The target is a DUF2922 domain-containing protein from Thermosyntropha.

Target sequence: MAIERTLVMEFKTEGDKTQRIRVSGAREDLEAAEVNAVMNSIVSKNIFLTSSGDITAKASAYIIAREITEIPLS

Starting nanobody, numbered sequentially along its chain: QVQLQESGGGLVQPGGSLRLSCAASGLPVYDVHASWYRQAPGKERELVATTRARSDGAQYADSVKGRFTISRDNAKNTVSLQMNSLKPEDTAVYYCNLLDEEDGVGDMYWGQGTQVTVSS

In silico complex, binder last:
Amino acid sequence: MAIERTLVMEFKTEGDKTQRIRVSGAREDLEAAEVNAVMNSIVSKNIFLTSSGDITAKASAYIIAREITEIPLS
Amino acid sequence: QVQLQESGGGLVQPGGSLRLSCAASGLPVYDVHASWYRQAPGKERELVATTRARSDGAQYADSVKGRFTISRDNAKNTVSLQMNSLKPEDTAVYYCNLLDEEDGVGDMYWGQGTQVTVSS
């Protein structure tokens, strides 16, 4: 049984749109301070040119945890 | 599967130089945003240098401007950070970061980090 954790960070962009950034393999012990620090750096440096314009603010962050349980076949 | 491996860290005296390298597999470094972050003990991870996908332009944290240079080698599929005039406050674990972004959705990848220690 394996649990895969994906961190999803969402940002507001110019034009009132959203940029989503996913991090696969997120640590189980990932702390909010770590996530906020990375998101703050992304916003303050605003270095990613997106189809929706520059990133302007943090919007949300969450973990998607996925568990795959295999069903034996006979 | 995307994997990143940093190298080039070590112990160096103040005023010295190091060159960090990030070897990527599964992802062309030309096509992605590439960055270096660092984290000192007891501090938050901070952006050090970044360069946009398909671009030669770069941006730097104020604390490293003029001393650090980020670059890509598309043939070797690596991203590098040349660090000159090193100071004790540059001591940290340095992380390679790649962002593969398309149409408002991106996948971000981190390396495991390489230690840089600047001490006399």
């Amino acid at each position: 049984m394996a649990i895969e954790r994906t961190l999803v960070m969402e940002f507001k962009t110019e034009g009132d749109k959203t940029q989503r950034i996913r991090v696969s393999g997120a640590r189980e012990d990932l702390e909010a301070a770590e996530v906020n620090a990375v998101m703050n750096s992304i916003v303050s440096k605003n270095i990613f040119l997106t189809s929706s314009g520059d990133i302007t603010a943090k919007a949300s962050a969450y973990i998607i945890a996925r568990e795959i349980t295999e069903i034996p076949l006979s | 599967q995307v994997q990143l491996q940093e190298s080039g860290g070590g112990l160096v005296q103040p005023g010295g130089s190091l060159r960090l390298s990030c070897a990527a597999s599964g992802l062309p470094v030309y096509d992605v945003h590439a960055s270096w972050y660092r984290q000192a003990p007891g501090k938050e991870r901070e952006l050090v240098a970044t360069t946009r996908a398909r671009s030669d332009g770069a941006q730097y944290a104020d604390s490293v401007k003029g001393r650090f240079t980020i670059s890509r080698d598309n043939a070797k599929n690596t991203v590098s950070l040349q660090m000159n005039s090193l100071k004790p406050e540059d001591t940290a674990v340095y992380y390679c970061n790649l962002l593969d972004e398309e149409d408002g959705v991106g996948d971000m990848y981190w390396g495991q980090g390489t230690q840089v220690t600047v001490s006399s």

Every structure and binding effect here is computed, not measured.

What does G104R/D107L do in the binder's CDR3 loop?

Result: The variant is a far poorer predicted binder than the starting design. Binder Gly104 originally hydrogen-bonds through its backbone to target Gln19 and Arg20, while binder Asp107 forms a salt bridge with target Arg22. After the changes, the binder cannot be placed reliably. Arginine may not fit where glycine meets the target's strand, and leucine cannot keep the salt bridge, but neither effect is isolated.

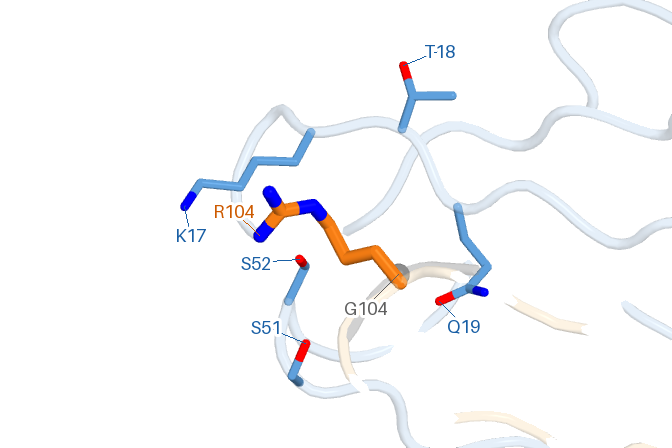
G104R, with the old residue in gray, the new one in orange and target residues including Thr18, Gln19 and Ser51 in blue. Only one of the repeated predictions is pictured each time, with dashes for its possible hydrogen bonds; a bond that most other predictions lack is treated as absent in the text.

How does T50F/G106E, spanning CDR2 and CDR3, compare with the start?

Result: It is much less likely to bind, by the model. In the starting design, binder Thr50 rests against target Ile47, and binder Gly106 pairs backbone to backbone with target Arg20 and Arg22. No dependable complex emerges for the variant. Backbone pairing brings two chains close together, so a glutamate could be hard to accommodate, as could the bulky phenylalanine.

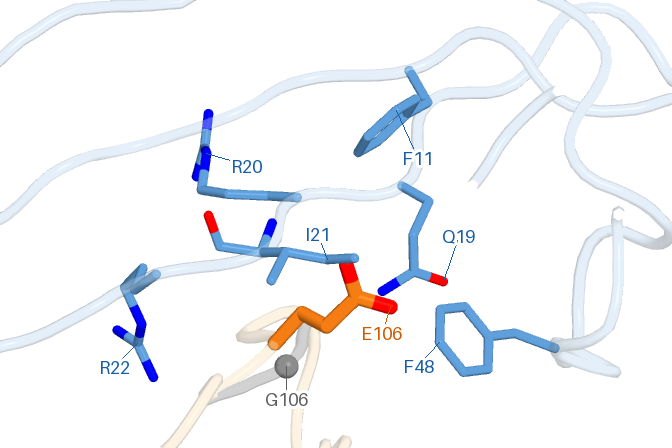
G106E laid onto the earlier pose, beside target Arg20, Ile21 and Arg22.

What about L99F/V105A, both in CDR3?

Result: The pair is predicted to be strongly deleterious. Binder Leu99 sits against the hydrophobic Ile21 and Phe48 of the target, whereas binder Val105 only grazes target Gln19, Arg20 and Arg22. The variant's position is too uncertain to read new contacts. Phenylalanine keeps the oily character of leucine, but its rigid ring may be the wrong shape here.

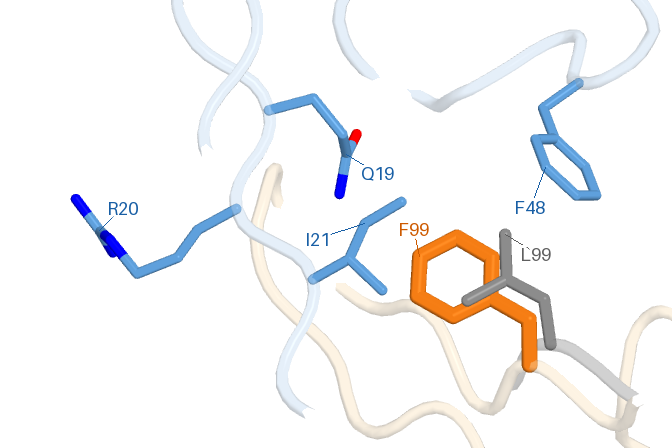
L99F with target Gln19, Ile21 and Phe48.

How does the CDR3 pair L99W/D103T fare?

Result: This is a much poorer predicted binder, with no trustworthy placement on the target. Binder Asp103 makes only glancing contact with target Ser51 to begin with. Tryptophan is far larger than the leucine it replaces, so crowding at target Ile21 and Phe48 is plausible, although the threonine could also alter the loop.

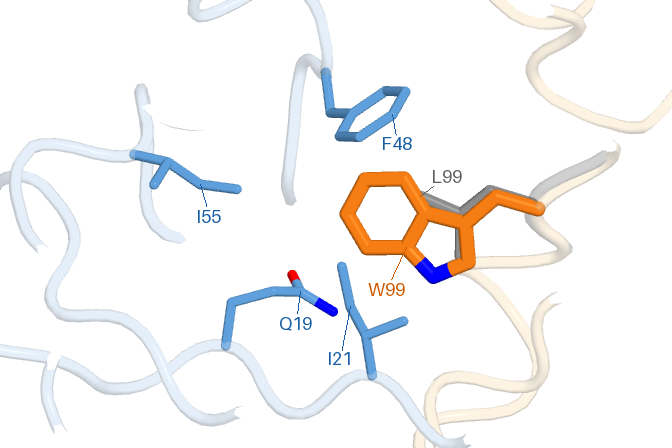
L99W overlaid on the earlier pose, near target Ile21, Phe48 and Ile55.

What happens with R52K/L99R, in CDR2 and CDR3?

Result: By the model, binding becomes far less likely. Binder Arg52 starts out against target Leu49, and lysine preserves its charge. The other change is more drastic, putting a charge where leucine meets target Ile21 and Phe48. Burying a charge is usually costly, but without a reliable structure that explanation remains an inference.

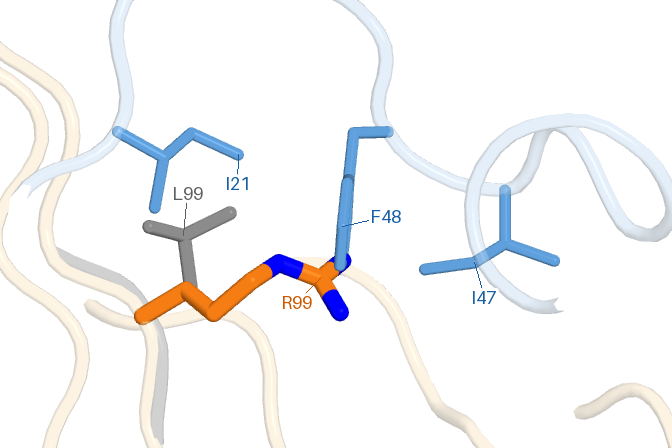
L99R superimposed on the earlier pose, with target Ile21, Ile47 and Phe48.

Does D103T/G106Q help or hurt CDR3?

Result: It is predicted to be highly deleterious, and the binder finds no convincing position. Binder Asp103 only brushes target Ser51 beforehand, while binder Gly106 bonds to the backbone of target Arg20 and Arg22. Glutamine is uncharged yet fares like the earlier glutamate, which suggests that losing glycine matters more than adding charge.

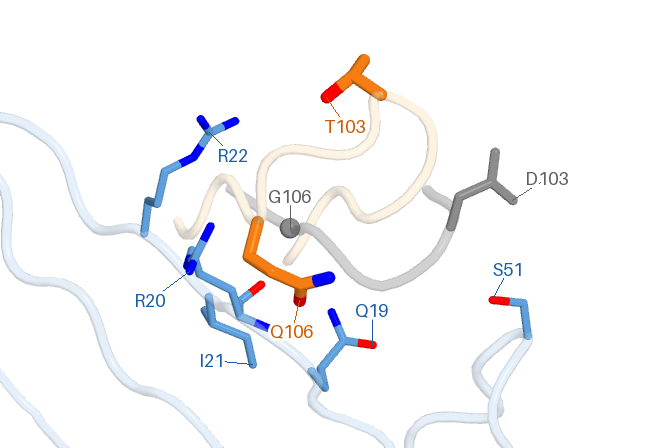
G106Q and D103T on the earlier pose, with target Arg20, Arg22 and Ser51.

What is the effect of T50K/E101S, in CDR2 and CDR3?

Result: The variant is a poorer predicted binder. Binder Lys50 gives up threonine's contact with target Ile47, instead hydrogen-bonding to the backbone of target Lys45 and leaning on Asn46. Binder Glu101 lies against target Gln19 and Thr50, but the shorter serine hardly reaches Gln19. Elsewhere, binder Glu102 and Asp103 gain hydrogen bonds to target Gln19 and Ser51 respectively, and binder Val105 meets target Arg22. These gains apparently do not repay the lost packing.

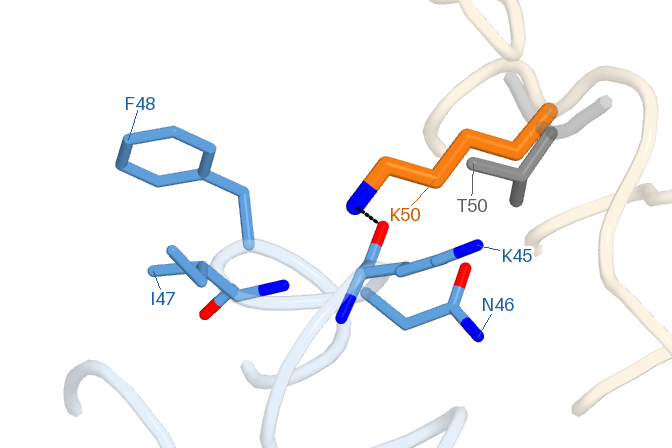
T50K with target Lys45, Asn46 and Ile47.

How does CDR3 respond to the neighboring changes D103T/G104S?

Result: The model makes this variant far less likely to bind. The light contact of binder Asp103 with target Ser51 and the backbone bonds of binder Gly104 to target Gln19 and Arg20 give way to an uncertain complex. Glycine can adopt backbone angles that even serine finds difficult, which may matter here, though D103T could share the blame.

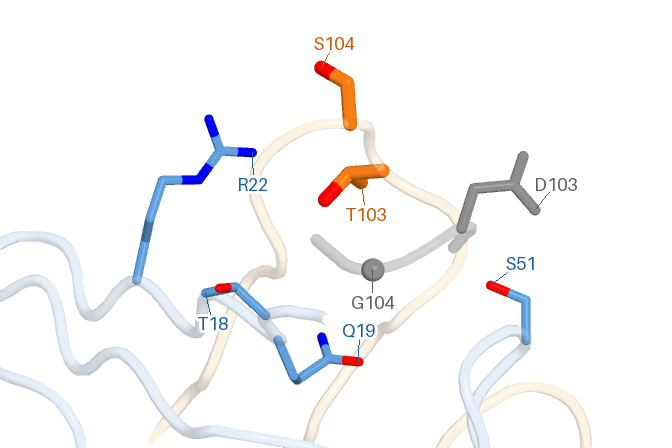
G104S and D103T laid onto the earlier pose, near target Gln19, Arg22 and Ser51.

And G106D/M108V, farther along CDR3?

Result: These changes are predicted to be strongly deleterious. Binder Met108 extends the pairing begun by Gly104 and Gly106, bonding to the backbone of target Arg22 while its side chain covers target Ile21 and Val23. No credible arrangement is found for the variant. Aspartate may disturb the pairing, and valine may be too short to replace methionine.

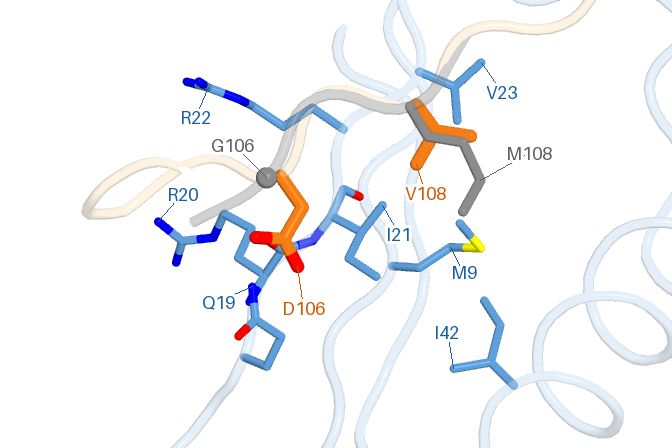
G106D and M108V overlaid on the earlier pose, with target Ile21, Arg22 and Val23.

What do two aromatic rings, Q59Y/M108F, bring to CDR2 and CDR3?

Result: They give a far poorer predicted binder. Binder Gln59 initially just skims target Lys45 and Ile47, whereas binder Met108 nestles against target Ile21 and Val23. The new contacts cannot be established. A flexible methionine may follow this surface better than a flat ring, but the tyrosine's part is unknown.

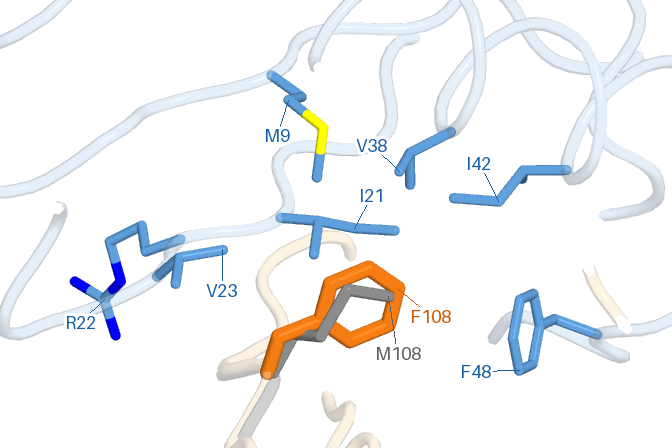
M108F among target Met9, Ile21, Val23 and Val38.

Where does L99V/M108I, with two branched side chains in CDR3, leave the design?

Result: It is much less likely to bind, by the model, and has no well-defined position. Both original residues touch target Ile21, with binder Leu99 also reaching target Phe48 and binder Met108 reaching target Val23. The replacements are still hydrophobic, so reach and shape seem to matter too in at least one of these spots.

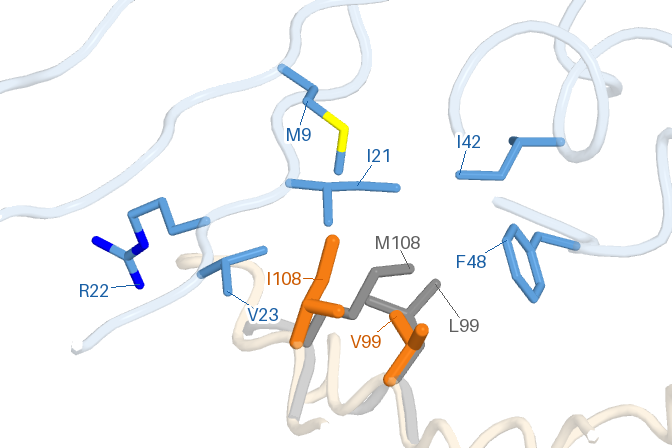
M108I and L99V on the earlier pose, with target Ile21, Val23 and Phe48.

What follows from R52N/Q59P, both in CDR2?

Result: The pair is predicted to be roughly neutral, and the starting sequence remains the best design so far. Binder Asn52 loses arginine's contact with target Leu49 and only grazes Ile47. Binder Pro59 has no steady partner, where glutamine brushes target Lys45 and Ile47. Neighbors may compensate, as binder His33 picks up target Leu49 and binder Arg54 settles against target Asn46 and Phe48.

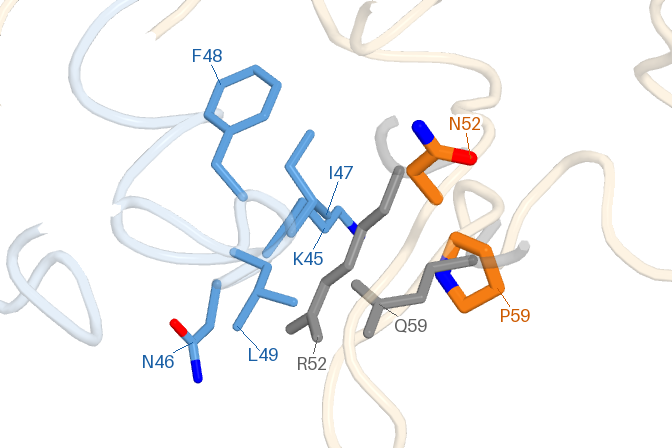
R52N and Q59P with target Lys45, Ile47 and Leu49.

How does L99I/E101Q play out in CDR3?

Result: It is predicted to be beneficial and becomes the best design so far, so both changes carry forward. Binder Ile99 stays on target Phe48 but loses leucine's contact with Ile21. Binder Gln101 trades glutamate's contacts with target Gln19 and Thr50 for packing against Phe48 and a hydrogen bond to the Leu49 backbone. Unlike glutamate, glutamine can donate a hydrogen bond and brings no charge to this hydrophobic patch, which may help, though the two changes are not tested separately. Binder Gln59, Glu102 and Asp103 also gain hydrogen bonds to target Lys45, Gln19 and Ser51 respectively.

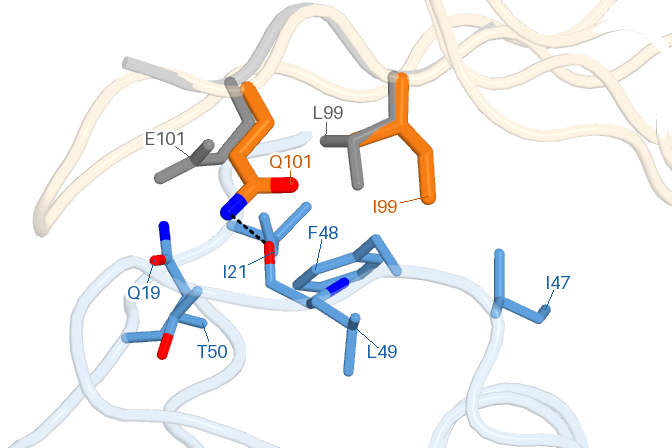
E101Q and L99I with target Ile21, Phe48 and Leu49.

On that background, what does S35L/D107F do in CDR1 and CDR3?

Result: The variant is a better predicted binder and takes over as the best design so far. Binder Ser35 scarcely reaches target Ile47, while the larger, hydrophobic Leu35 packs against it. Binder Phe107 replaces the salt bridge to target Arg22 with packing, a common arrangement between aromatic rings and arginine. Either change or both could explain the gain.

Nearby, binder His33 meets target Ile47, binder Tyr37 hydrogen-bonds to target Ser41, and binder Gln59 leans on target Lys45. Binder Leu47 and Val105 lose their respective contacts with target Ile47 and Arg20.

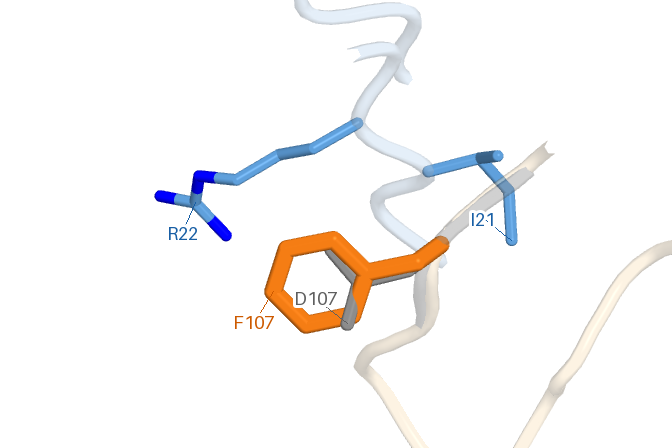
D107F with target Ile21 and Arg22.

With those changes kept, how does L35Y/G106S fare?

Result: The combination is predicted to be strongly deleterious, leaving no reliable complex. Tyrosine may be too large where binder Leu35 meets target Ile47. Serine, though small, may upset the backbone pairing of binder Gly106 with target Arg20 and Arg22, in line with the earlier replacements of this glycine.

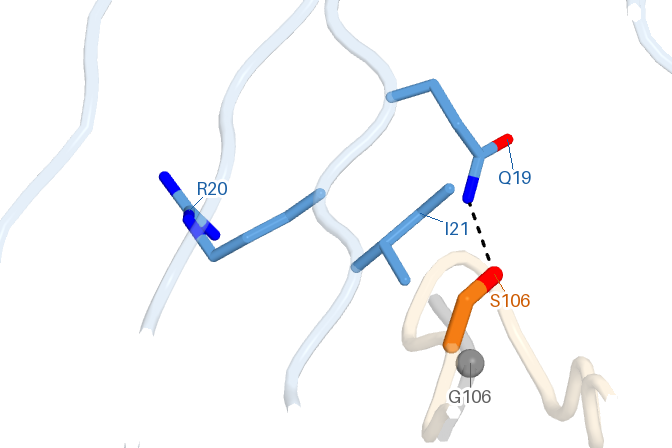
G106S beside target Gln19, Arg20 and Ile21.

What does R52W/G106D do to the same design?

Result: By the model, it is far less likely to bind. In the best design so far, binder Arg52 hydrogen-bonds to the backbone of target Asn46 and Ile47, which tryptophan is unlikely to reproduce. Aspartate again replaces the glycine paired with target Arg20 and Arg22. The variant cannot be positioned with confidence, and either change could be responsible.

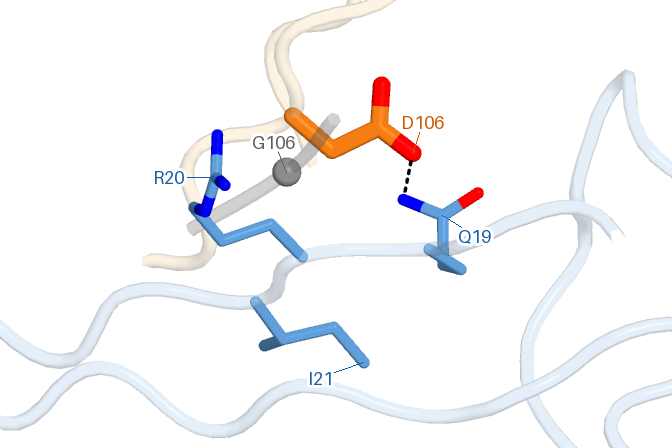
G106D beside target Gln19, Arg20 and Ile21.

The best design overall carries S35L/L99I/E101Q/D107F. It is a far better predicted binder than the start, with a confidently modelled interface.

Final sequence: QVQLQESGGGLVQPGGSLRLSCAASGLPVYDVHALWYRQAPGKERELVATTRARSDGAQYADSVKGRFTISRDNAKNTVSLQMNSLKPEDTAVYYCNLIDQEDGVGFMYWGQGTQVTVSS

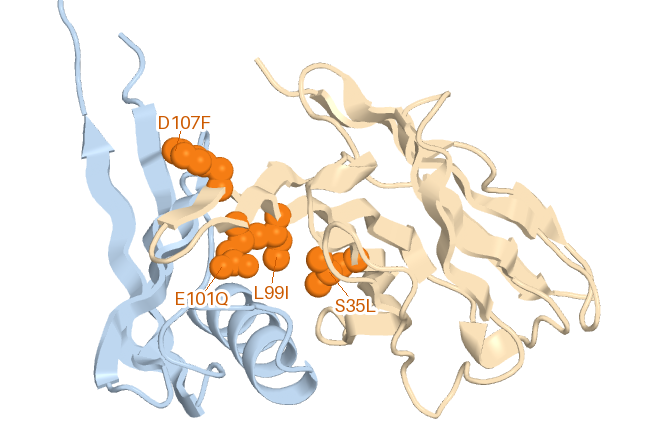
The whole final complex, with the target in pale blue, the binder in pale orange and side chains that differ from the start as orange spheres.

For this target, the predictions favor a CDR3 whose backbone pairs with the strand from target Gln19 to Arg22, through binder Gly104, Gly106 and Met108. In the final model, the flexible Met108 side chain also covers target Met9, Ile21, Val23 and Val38. Around that core, they favor a medium aliphatic residue at binder position 99 against target Ile21 and Phe48, a neutral amide at 101 for the target's Leu49 backbone, and an aromatic ring at 107 on target Arg22, where a salt bridge appears dispensable.

The target's Lys45 to Phe48 stretch is served by packing from binder His33 and Leu35 and hydrogen bonds from binder Arg52, Gln59 and Tyr60, although positions 52 and 59 show some tolerance. Binder framework residues Tyr37, Leu47 and Trp110 line the target's helix.

Since every variant pairs two changes, the warnings are inferences. The predictions argue against replacing binder Gly104, Gly106 or Met108, and against an aromatic or charged side chain at binder position 99.